# Antibody variants against a Burkholderia dolosa fimbrial protein

The binder, an antibody Fv, covers a patch of loops and adjoining strands on a fimbrial protein from Burkholderia dolosa. This surface mixes aspartates, arginines and threonines with a few hydrophobic side chains.

Target sequence: MPGACDIRAGDDRKVVVLPAVADVSLSTVGTTSGRTALSVAVQNCVGVKQVKFSFSGAPDDNMPVAFRNTGTAKGVAVRLAKAVDDGTIAANGTASSIVEPVTNDAASVRLHAEYIGTTGRPTAGSVSSLAAMNIDYQ

Starting Fv: VH: QITLKESGPTLVKPTQTLTLTCTFSGFSDDVARMLASWIRQPPGKALEWLALILSTDETVNNPSLKSRLTVTKDTSKNQVVLTMTNMDPVDTATYYCARIFAMFTFDYWGQGTLVTVSS VL: DIQMTQSPSSLSTSVGDRVTITCRASQGIHIFLAWYQQKPGKAPKLLIYEAKKLQSGVASRFSGSGSGTDFTFTISSLQPEDVATYFCQQYHLSPLTFGQGTKLEIK

Co-folded model of the target and the binder:
């Protein structure tokens, strides 16, 4: 049988709540705010040496590496990044995977999510983004 | 292959308005959604970012140039146009257009056009 | 505005030597730094983005490192075709700004 792991409870439909920020904190294109840590993990691995986590989603029209805001605020998107080196996890799928070794029958990845200004002209409103996660057991 | 080429006058008198056109060719993506930028380099000096145009046709201009800059797209001609008012001899530079890659880095550049501003 | 200061302003070394160029930002830019190569009379060529990511088609002798305010660009073994001026660029905050450049020559 191929190797498999269990997704940690809650990580299959994880919701990460970013703090409220003033729209002026994103008034310069490329400025980030509201950085919030998250992790996703697998456990109870059997016959698995390493796990490949991949993330993708709808890209922002003006900043395709960022995840499009489906909420009401304009000029803002969500950047997802690796906690270890702040490397961008691109919404458009380019260079969006992370390989972690299985240790103690588990593997995890630490990330952060943050708002990013995409136009320099943000408007107030809600921010919501969706990322799809794919897990490949190796 | 994607190529970019700047065209327009090479000599402009002080106070005149400069209009430069960047023509894209070999482009497989929708030009209307292309992110592009104008950058200049005075002889022997550092590059200076001028402006960019977003896929929503919104523009972001370098504030040091105030309202002198206008950037527009003409999707029917695969072109991005820079207009710069009230030219001065200090504006003498090679002007480049560039495609925005990833966030705001520039992966394809035109060959550049030298614009001299003098009487 | 974020000022980018490169060091040294010029450098003359031998083929095969390791070359190191530094770039300092006047305020934190996280990893949002790119390196470009510009040969005389030519447009810049993107070498590195996100401080350390090598652009497609760029030789592996080029590398970058750093975060925050201090960044380093390295050529592991200088080749004759690497004679050029090298620029850093920050893209954390508008206006986008470039370093003044480092002119690299061969002895």
């Amino acid at each position: 049988m191929p190797g498999a792991c269990d997704i940690r409870a809650g990580d299959d439909r994880k919701v990460v709540v970013l703090p409220a920020v003033a729209d002026v904190s994103l008034s310069t294109v490329g400025t980030t705010s509201g950085r919030t840590a998250l992790s996703v993990a697998v456990q109870n691995c059997v016959g698995v040496k390493q796990v490949k986590f991949s993330f993708s989603g709808a890209p922002d029209d003006n900043m395709p590496v960022a995840f499009r805001n489906t909420g009401t605020a304009k000029g803002v998107a969500v950047r997802l990044a690796k906690a270890v080196d702040d490397g961008t996890i691109a919404a458009n799928g380019t260079a969006s995977s992370i390989v972690e070794p299985v240790t103690n029958d588990a593997a995890s990845v630490r990330l952060h999510a943050e708002y990013i200004g995409t136009t320099g002209r943000p408007t107030a409103g809600s921010v919501s983004s969706l990322a799809a996660m794919n897990i490949d057991y190796q | 292959q994607i190529t970019l080429k700047e065209s327009g006058p090479t000599l402009v008198k002080p106070t005149q308005t400069l209009t430069l056109t960047c023509t894209f060719s070999g482009f497989s993506d929708d030009v209307a959604r292309m992110l592009a930028s104008w950058i200049r380099q005075p002889p022997g000096k550092a590059l200076e970012w001028l402006a960019l145009i977003l896929s929503t046709d919104e523009t972001v201009n370098n504030p040091s140039l105030k309202s002198r800059l206008t950037v527009t797209k003409d999707t029917s001609k695969n072109q991005v146009v820079l207009t710069m008012t009230n030219m001065d001899p200090v504006d003498t530079a090679t002007y480049y257009c560039a495609r925005i890659f990833a966030m705001f880095t520039f992966d394809y550049w035109g060959q550049g056009t030298l614009v001299t501003v003098s009487s | 505005d974020i000022q980018m200061t490169q060091s040294p302003s010029s450098l003359s070394t031998s083929v095969g030597d390791r070359v190191t160029i530094t770039c300092r930002a006047s305020q934190g830019i996280h990893i949002f730094l790119a390196w470009y190569q510009q040969k005389p009379g030519k447009a810049p060529k993107l070498l590195i983005y996100e401080a350390k990511k090598l652009q497609s088609g760029v030789a592996s002798r080029f590398s970058g490192s750093g975060s925050g305010t201090d960044f380093t660009f390295t050529i592991s073994s200088l080749q004759p075709e690497d004679v050029a001026t090298y620029f850093c660029q920050q893209y954390h905050l508008s206006p986008l700004t470039f370093g003044q450049g480092t002119k690299l020559e061969i002895k």

Numbering is sequential along each chain shown and follows no antibody scheme. All structures and binding effects here are computed rather than measured, and may be mistaken. Each mutant is built on the best design so far, called the template, and compared with it.

## 1. Light-chain E50T

Light-chain E50T is predicted to be a large regression from the template and is dropped. In CDR-L2, Glu50 rests against target Thr88 and hydrogen-bonds to its backbone and side chain. The mutant cannot be placed reliably on the target, perhaps because threonine lacks the reach and the carboxylate for those bonds.

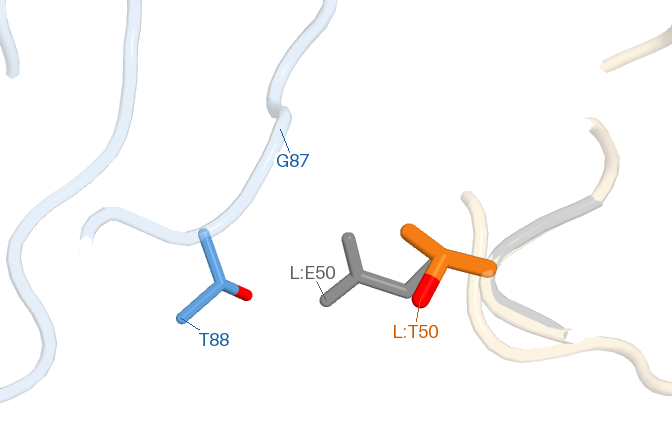
Light-chain E50T laid onto the template's pose near target Gly87 and Thr88, with the old side chain gray, the new one orange and target residues blue. Each close-up shows one of several predicted models, with close polar atoms joined by dashes; the text counts only contacts that most of the models share.

## 2. Heavy-chain R33E and L54M, light-chain S94Y

For heavy-chain R33E and L54M with light-chain S94Y, the predicted binding outlook is strongly negative, and the template stays. Heavy-chain Arg33 forms a salt bridge with target Asp61, heavy-chain Leu54 lies against target Asn62 and Thr119, and light-chain Ser94 grazes target Thr28. The mutant yields no dependable complex. Repulsion between the new glutamate and target Asp61 is plausible, but no swap is tested separately.

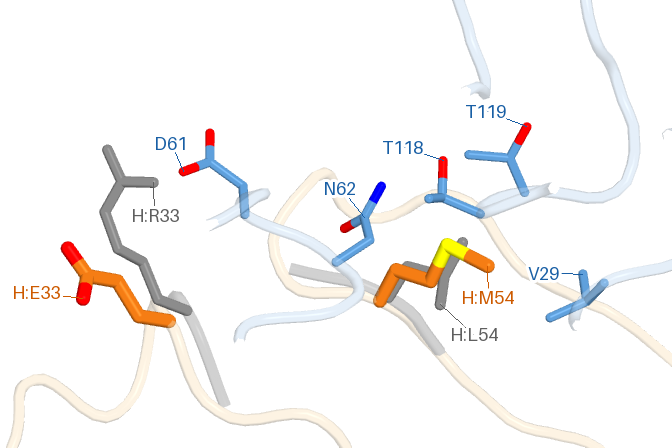
Heavy-chain L54M and R33E laid onto the template's pose, with target Val29, Asp61, Asn62, Thr118 and Thr119.

## 3. Heavy-chain S55R

Taken alone, heavy-chain S55R is predicted to bind far more tightly than the template, and replaces it. In CDR-H2, Ser55 hydrogen-bonds to the backbone of target Asp61, and to target Asn62 through both its side chain and backbone. Arginine gives up the side-chain bond to Asn62, keeps the others and lies against Asp61. The gain may come from this added packing and a positive charge beside an acidic loop.

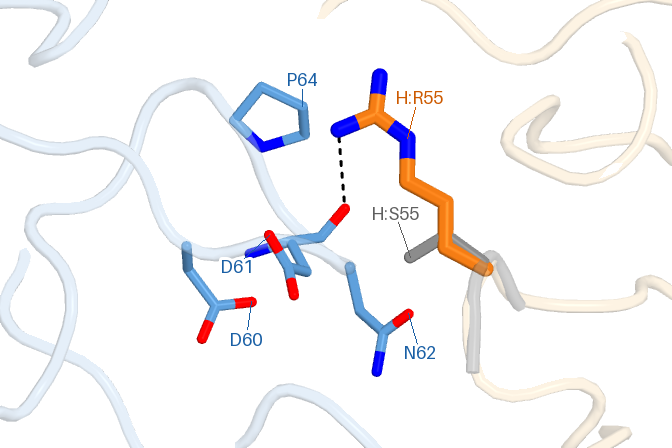
Heavy-chain S55R beside target Asp60, Asp61, Asn62 and Pro64.

## 4. Heavy-chain R33H, L35S and T56H

Heavy-chain R33H, L35S and T56H together give a large computed regression and are discarded. In the template, Arg33 pairs with target Asp61, Leu35 leans on target Asn62 and Pro64, and Thr56 hydrogen-bonds to Asn62. The mutant sits differently: His33 has no stable partner, Ser35 brushes target Asn92, and His56 meets target Gly57 and bonds to its backbone. Losing several holds on one loop probably explains the move, though no single swap can be blamed.

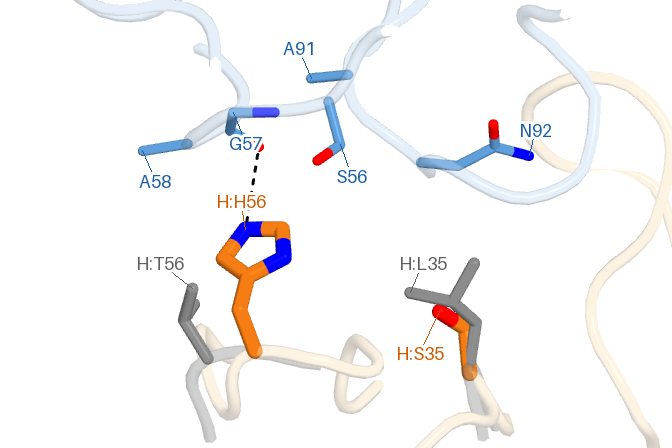
Heavy-chain T56H and L35S, with the old binder laid onto the new pose, near target Ser56, Gly57, Ala58, Ala91 and Asn92.

## 5. Heavy-chain E58Y, light-chain I31Q and E50Y

The modelled outlook for heavy-chain E58Y with light-chain I31Q and E50Y is strongly negative, so none is kept. Heavy-chain Glu58 touches target Thr119 and forms a salt bridge with target Arg121. Light-chain Ile31 rests on target Asp86, and light-chain Glu50 holds target Thr88. No trustworthy arrangement emerges for the mutant. Removing the carboxylates may matter, but the effects cannot be separated.

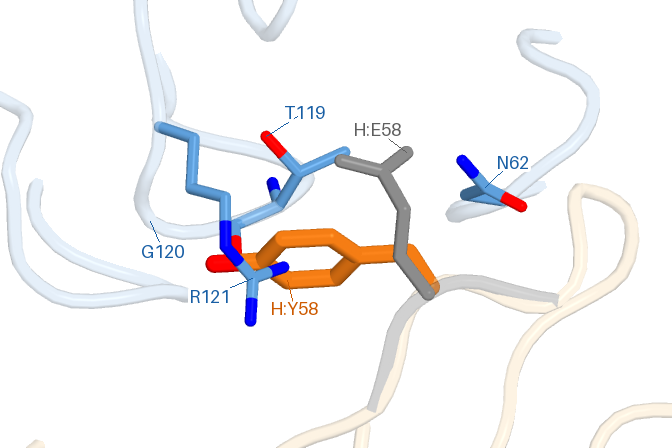
Heavy-chain E58Y laid onto the template's pose, with target Asn62, Thr119, Gly120 and Arg121.

## 6. Light-chain F32P

On its own, light-chain F32P is expected to bind far less tightly than the template and is rejected. Phe32, in CDR-L1, lies against target Arg79, and aromatic rings generally make good partners for arginine. Proline removes that surface and may distort the loop, although the mutant's placement is too uncertain to show this.

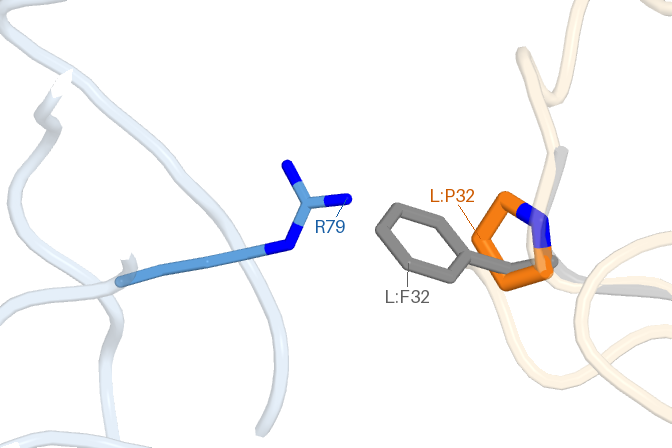
Light-chain F32P laid onto the template's pose beside target Arg79.

## 7. Light-chain I31F

Light-chain I31F is a large predicted step back, leaving the template unchanged. Ile31, also in CDR-L1, sits against target Asp86, whereas the mutant finds no convincing position on the target. The site may need a compact, branched side chain. That would also fit the glutamine in mutant 5, though other swaps accompany it there.

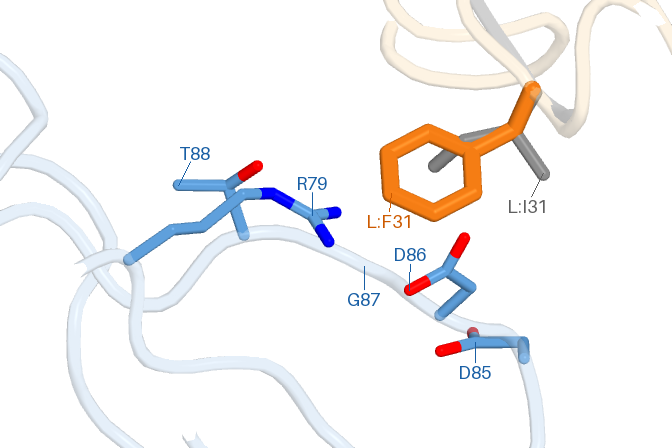
Light-chain I31F laid onto the template's pose, with target Arg79, Asp85, Asp86, Gly87 and Thr88.

## 8. Light-chain E50V

Light-chain E50V has a strongly negative predicted binding outlook and is dropped. Valine's side chain cannot reproduce the hydrogen bonds from Glu50 to target Thr88, and the complex is again unresolved. Threonine, valine and, among other swaps, tyrosine all fare badly here, suggesting that glutamate's length and bonding geometry matter.

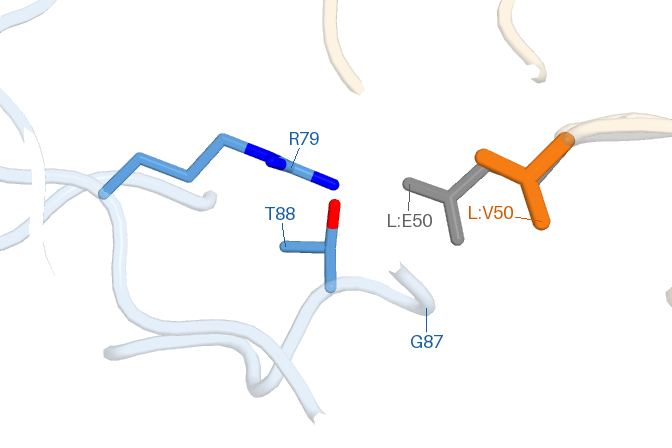
Light-chain E50V laid onto the template's pose, with target Arg79, Gly87 and Thr88.

## 9. Heavy-chain D30P

By prediction, heavy-chain D30P may well bind about as tightly as the template, which stays. Neither aspartate nor proline at this CDR-H1 position makes a lasting contact with the target. Nearby, heavy-chain Leu35 loses touch with target Pro64, apparently at little cost.

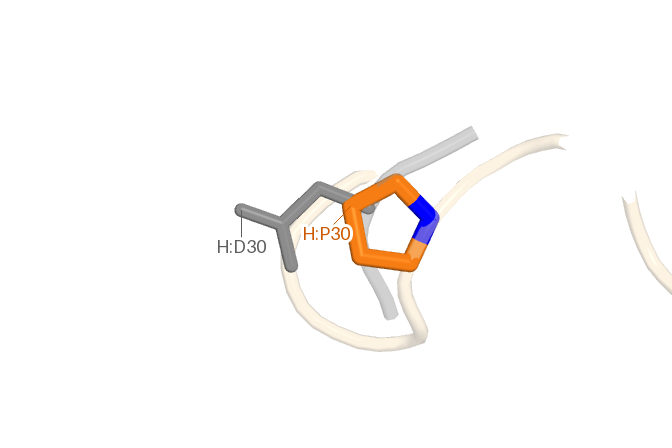
Heavy-chain D30P, with no target residue close enough to be drawn.

## 10. Light-chain L93N

Light-chain L93N is a predicted improvement and becomes the template. In CDR-L3, Leu93 only skims target Thr28 and Thr31, while asparagine hydrogen-bonds to Thr28. Other light-chain contacts appear too: His30 bonds to target Arg35, Phe32 meets target Thr32, and His92 bonds to the backbone of target Gly30. A small amide seems to suit this threonine-rich stretch and may let neighbouring loops settle against it.

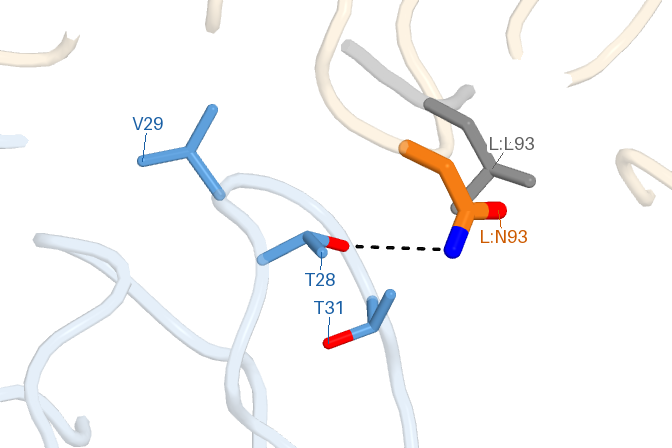
Light-chain L93N beside target Thr28, Val29 and Thr31.

## 11. Heavy-chain V60L

For heavy-chain V60L, the computed outlook is strongly negative, and valine is retained. Both side chains at this CDR-H2 position contact target Val29. The differences lie in the light chain: Asn93 gains packing against target Thr28, but His30 loses its bond to target Arg35, and His92 no longer rests on target Thr31 and Thr32. The longer leucine may nudge the Fv enough to loosen these contacts.

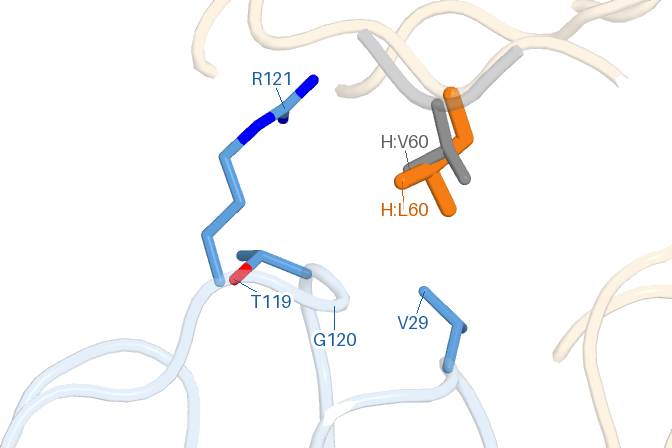
Heavy-chain V60L with target Val29, Thr119, Gly120 and Arg121.

## 12. Heavy-chain D29E and L35R, light-chain H30R

With heavy-chain D29E and L35R plus light-chain H30R, the mutant is expected to bind more tightly than the template, and all three swaps carry forward. Heavy-chain position 29 has no persistent target contact either way. Heavy-chain Arg35 keeps leucine's packing against target Asn62 and Pro64 and adds a hydrogen bond to the Asn62 backbone.

Light-chain Arg30 trades histidine's bond to target Arg35 for one to target Thr32 and salt bridges with target Asp86 and Glu114. It also brings positive charge close to target Arg35 and Arg79. Elsewhere, heavy-chain Met103 loses contact with target Val65 and Ile116, as does light-chain Phe32 with target Thr32. The new polar contacts plausibly outweigh these costs, but the credit belongs to the set.

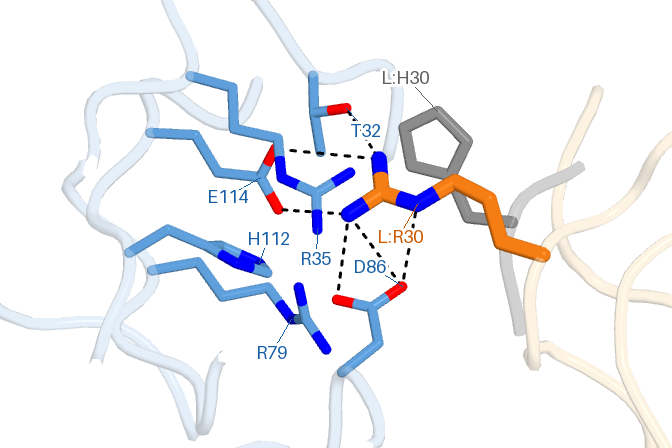
Light-chain H30R among target Thr32, Arg35, Arg79, Asp86, His112 and Glu114.

## 13. Light-chain S94R

Light-chain S94R brings essentially no predicted change from the template and is not adopted. In CDR-L3, serine makes glancing contact with target Thr28, whereas arginine bonds to the backbone of target Val29. Heavy-chain Leu54 shifts from target Thr119 to Val29, heavy-chain Glu58 gains a bond to the backbone of target Gly120, and heavy-chain Thr59 loses its backbone bond to target Arg121. Gains and losses appear to cancel.

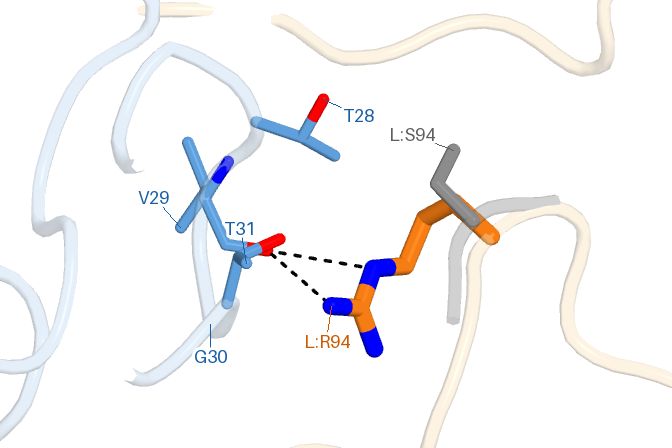
Light-chain S94R beside target Thr28, Val29, Gly30 and Thr31.

## 14. Heavy-chain R35Q, E58D and M103K

The predicted outlook for heavy-chain R35Q, E58D and M103K is negative, so the template stands. Gln35 keeps arginine's contacts with target Asn62 but not Pro64. Where Glu58 rests on target Thr119, the shorter Asp58 scarcely reaches it or Asn62, and heavy-chain Thr59 loses its bond to target Arg121. In CDR-H3, Lys103 preserves methionine's contact with target Met63 and also touches target Gly30, bonding to its backbone. The lost contacts may outweigh that addition, though no swap is isolated.

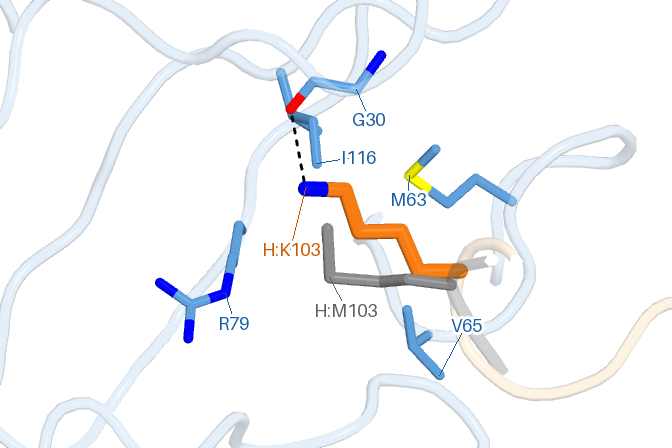
Heavy-chain M103K with target Gly30, Met63, Val65, Arg79 and Ile116.

## 15. Light-chain A51N

Taken alone, light-chain A51N is predicted to bind about as tightly as the template and is left out. Although its CDR-L2 neighbours engage the target, neither alanine nor asparagine does so consistently, which probably explains the neutral result.

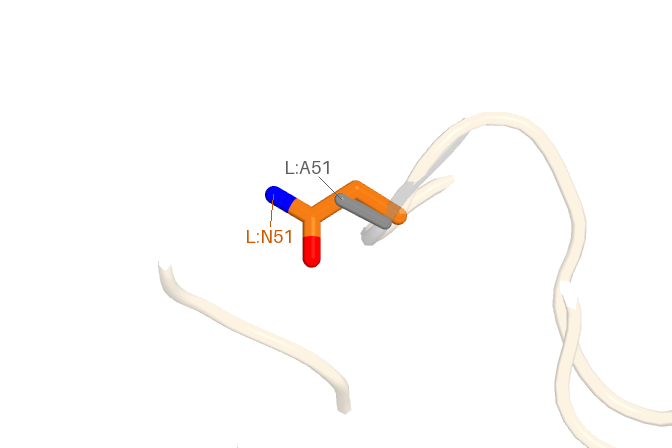
Light-chain A51N, with no target residue near enough to be drawn.

## The best design and what the predictions favor

Mutant 12 is the best overall, with a confidently modelled interface and far better predicted binding than the start. It carries heavy-chain D29E, L35R and S55R and light-chain H30R and L93N.

Final Fv: VH: QITLKESGPTLVKPTQTLTLTCTFSGFSEDVARMRASWIRQPPGKALEWLALILRTDETVNNPSLKSRLTVTKDTSKNQVVLTMTNMDPVDTATYYCARIFAMFTFDYWGQGTLVTVSS VL: DIQMTQSPSSLSTSVGDRVTITCRASQGIRIFLAWYQQKPGKAPKLLIYEAKKLQSGVASRFSGSGSGTDFTFTISSLQPEDVATYFCQQYHNSPLTFGQGTKLEIK

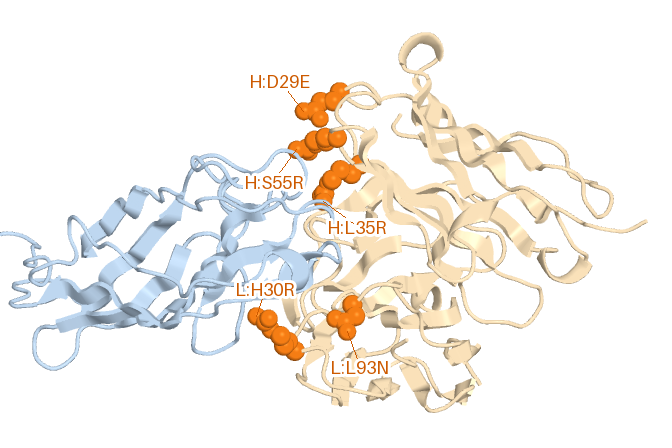
The whole final complex, with the target pale blue, the binder pale orange and side chains that differ from the start as orange spheres.

On the heavy chain, the predictions favor a close grip on the target loop from Asp61 to Pro64. Arg55 has the clearest support, with Thr56 and Arg35 adding hydrogen bonds, although Arg35 is tested only in combination. Hydrophobic Leu54, Met103 and Phe104 supply packing, and compact Val60 suits target Val29.

On the light chain, they favor Glu50 for bonding to target Thr88, branched Ile31 against target Asp86, aromatic Phe32 against target Arg79 and polar Asn93 beside target Thr28. Basic Arg30 and Lys52 pair with target carboxylates, though neither contribution is isolated.

The predictions argue against shortening light-chain Glu50, adding bulk at light-chain 31 or heavy-chain 60, and placing proline at light-chain 32. Replacing heavy-chain Arg33 also calls for caution: it is not among the final design's main contacts, but both combinations that remove it are predicted to bind far more weakly.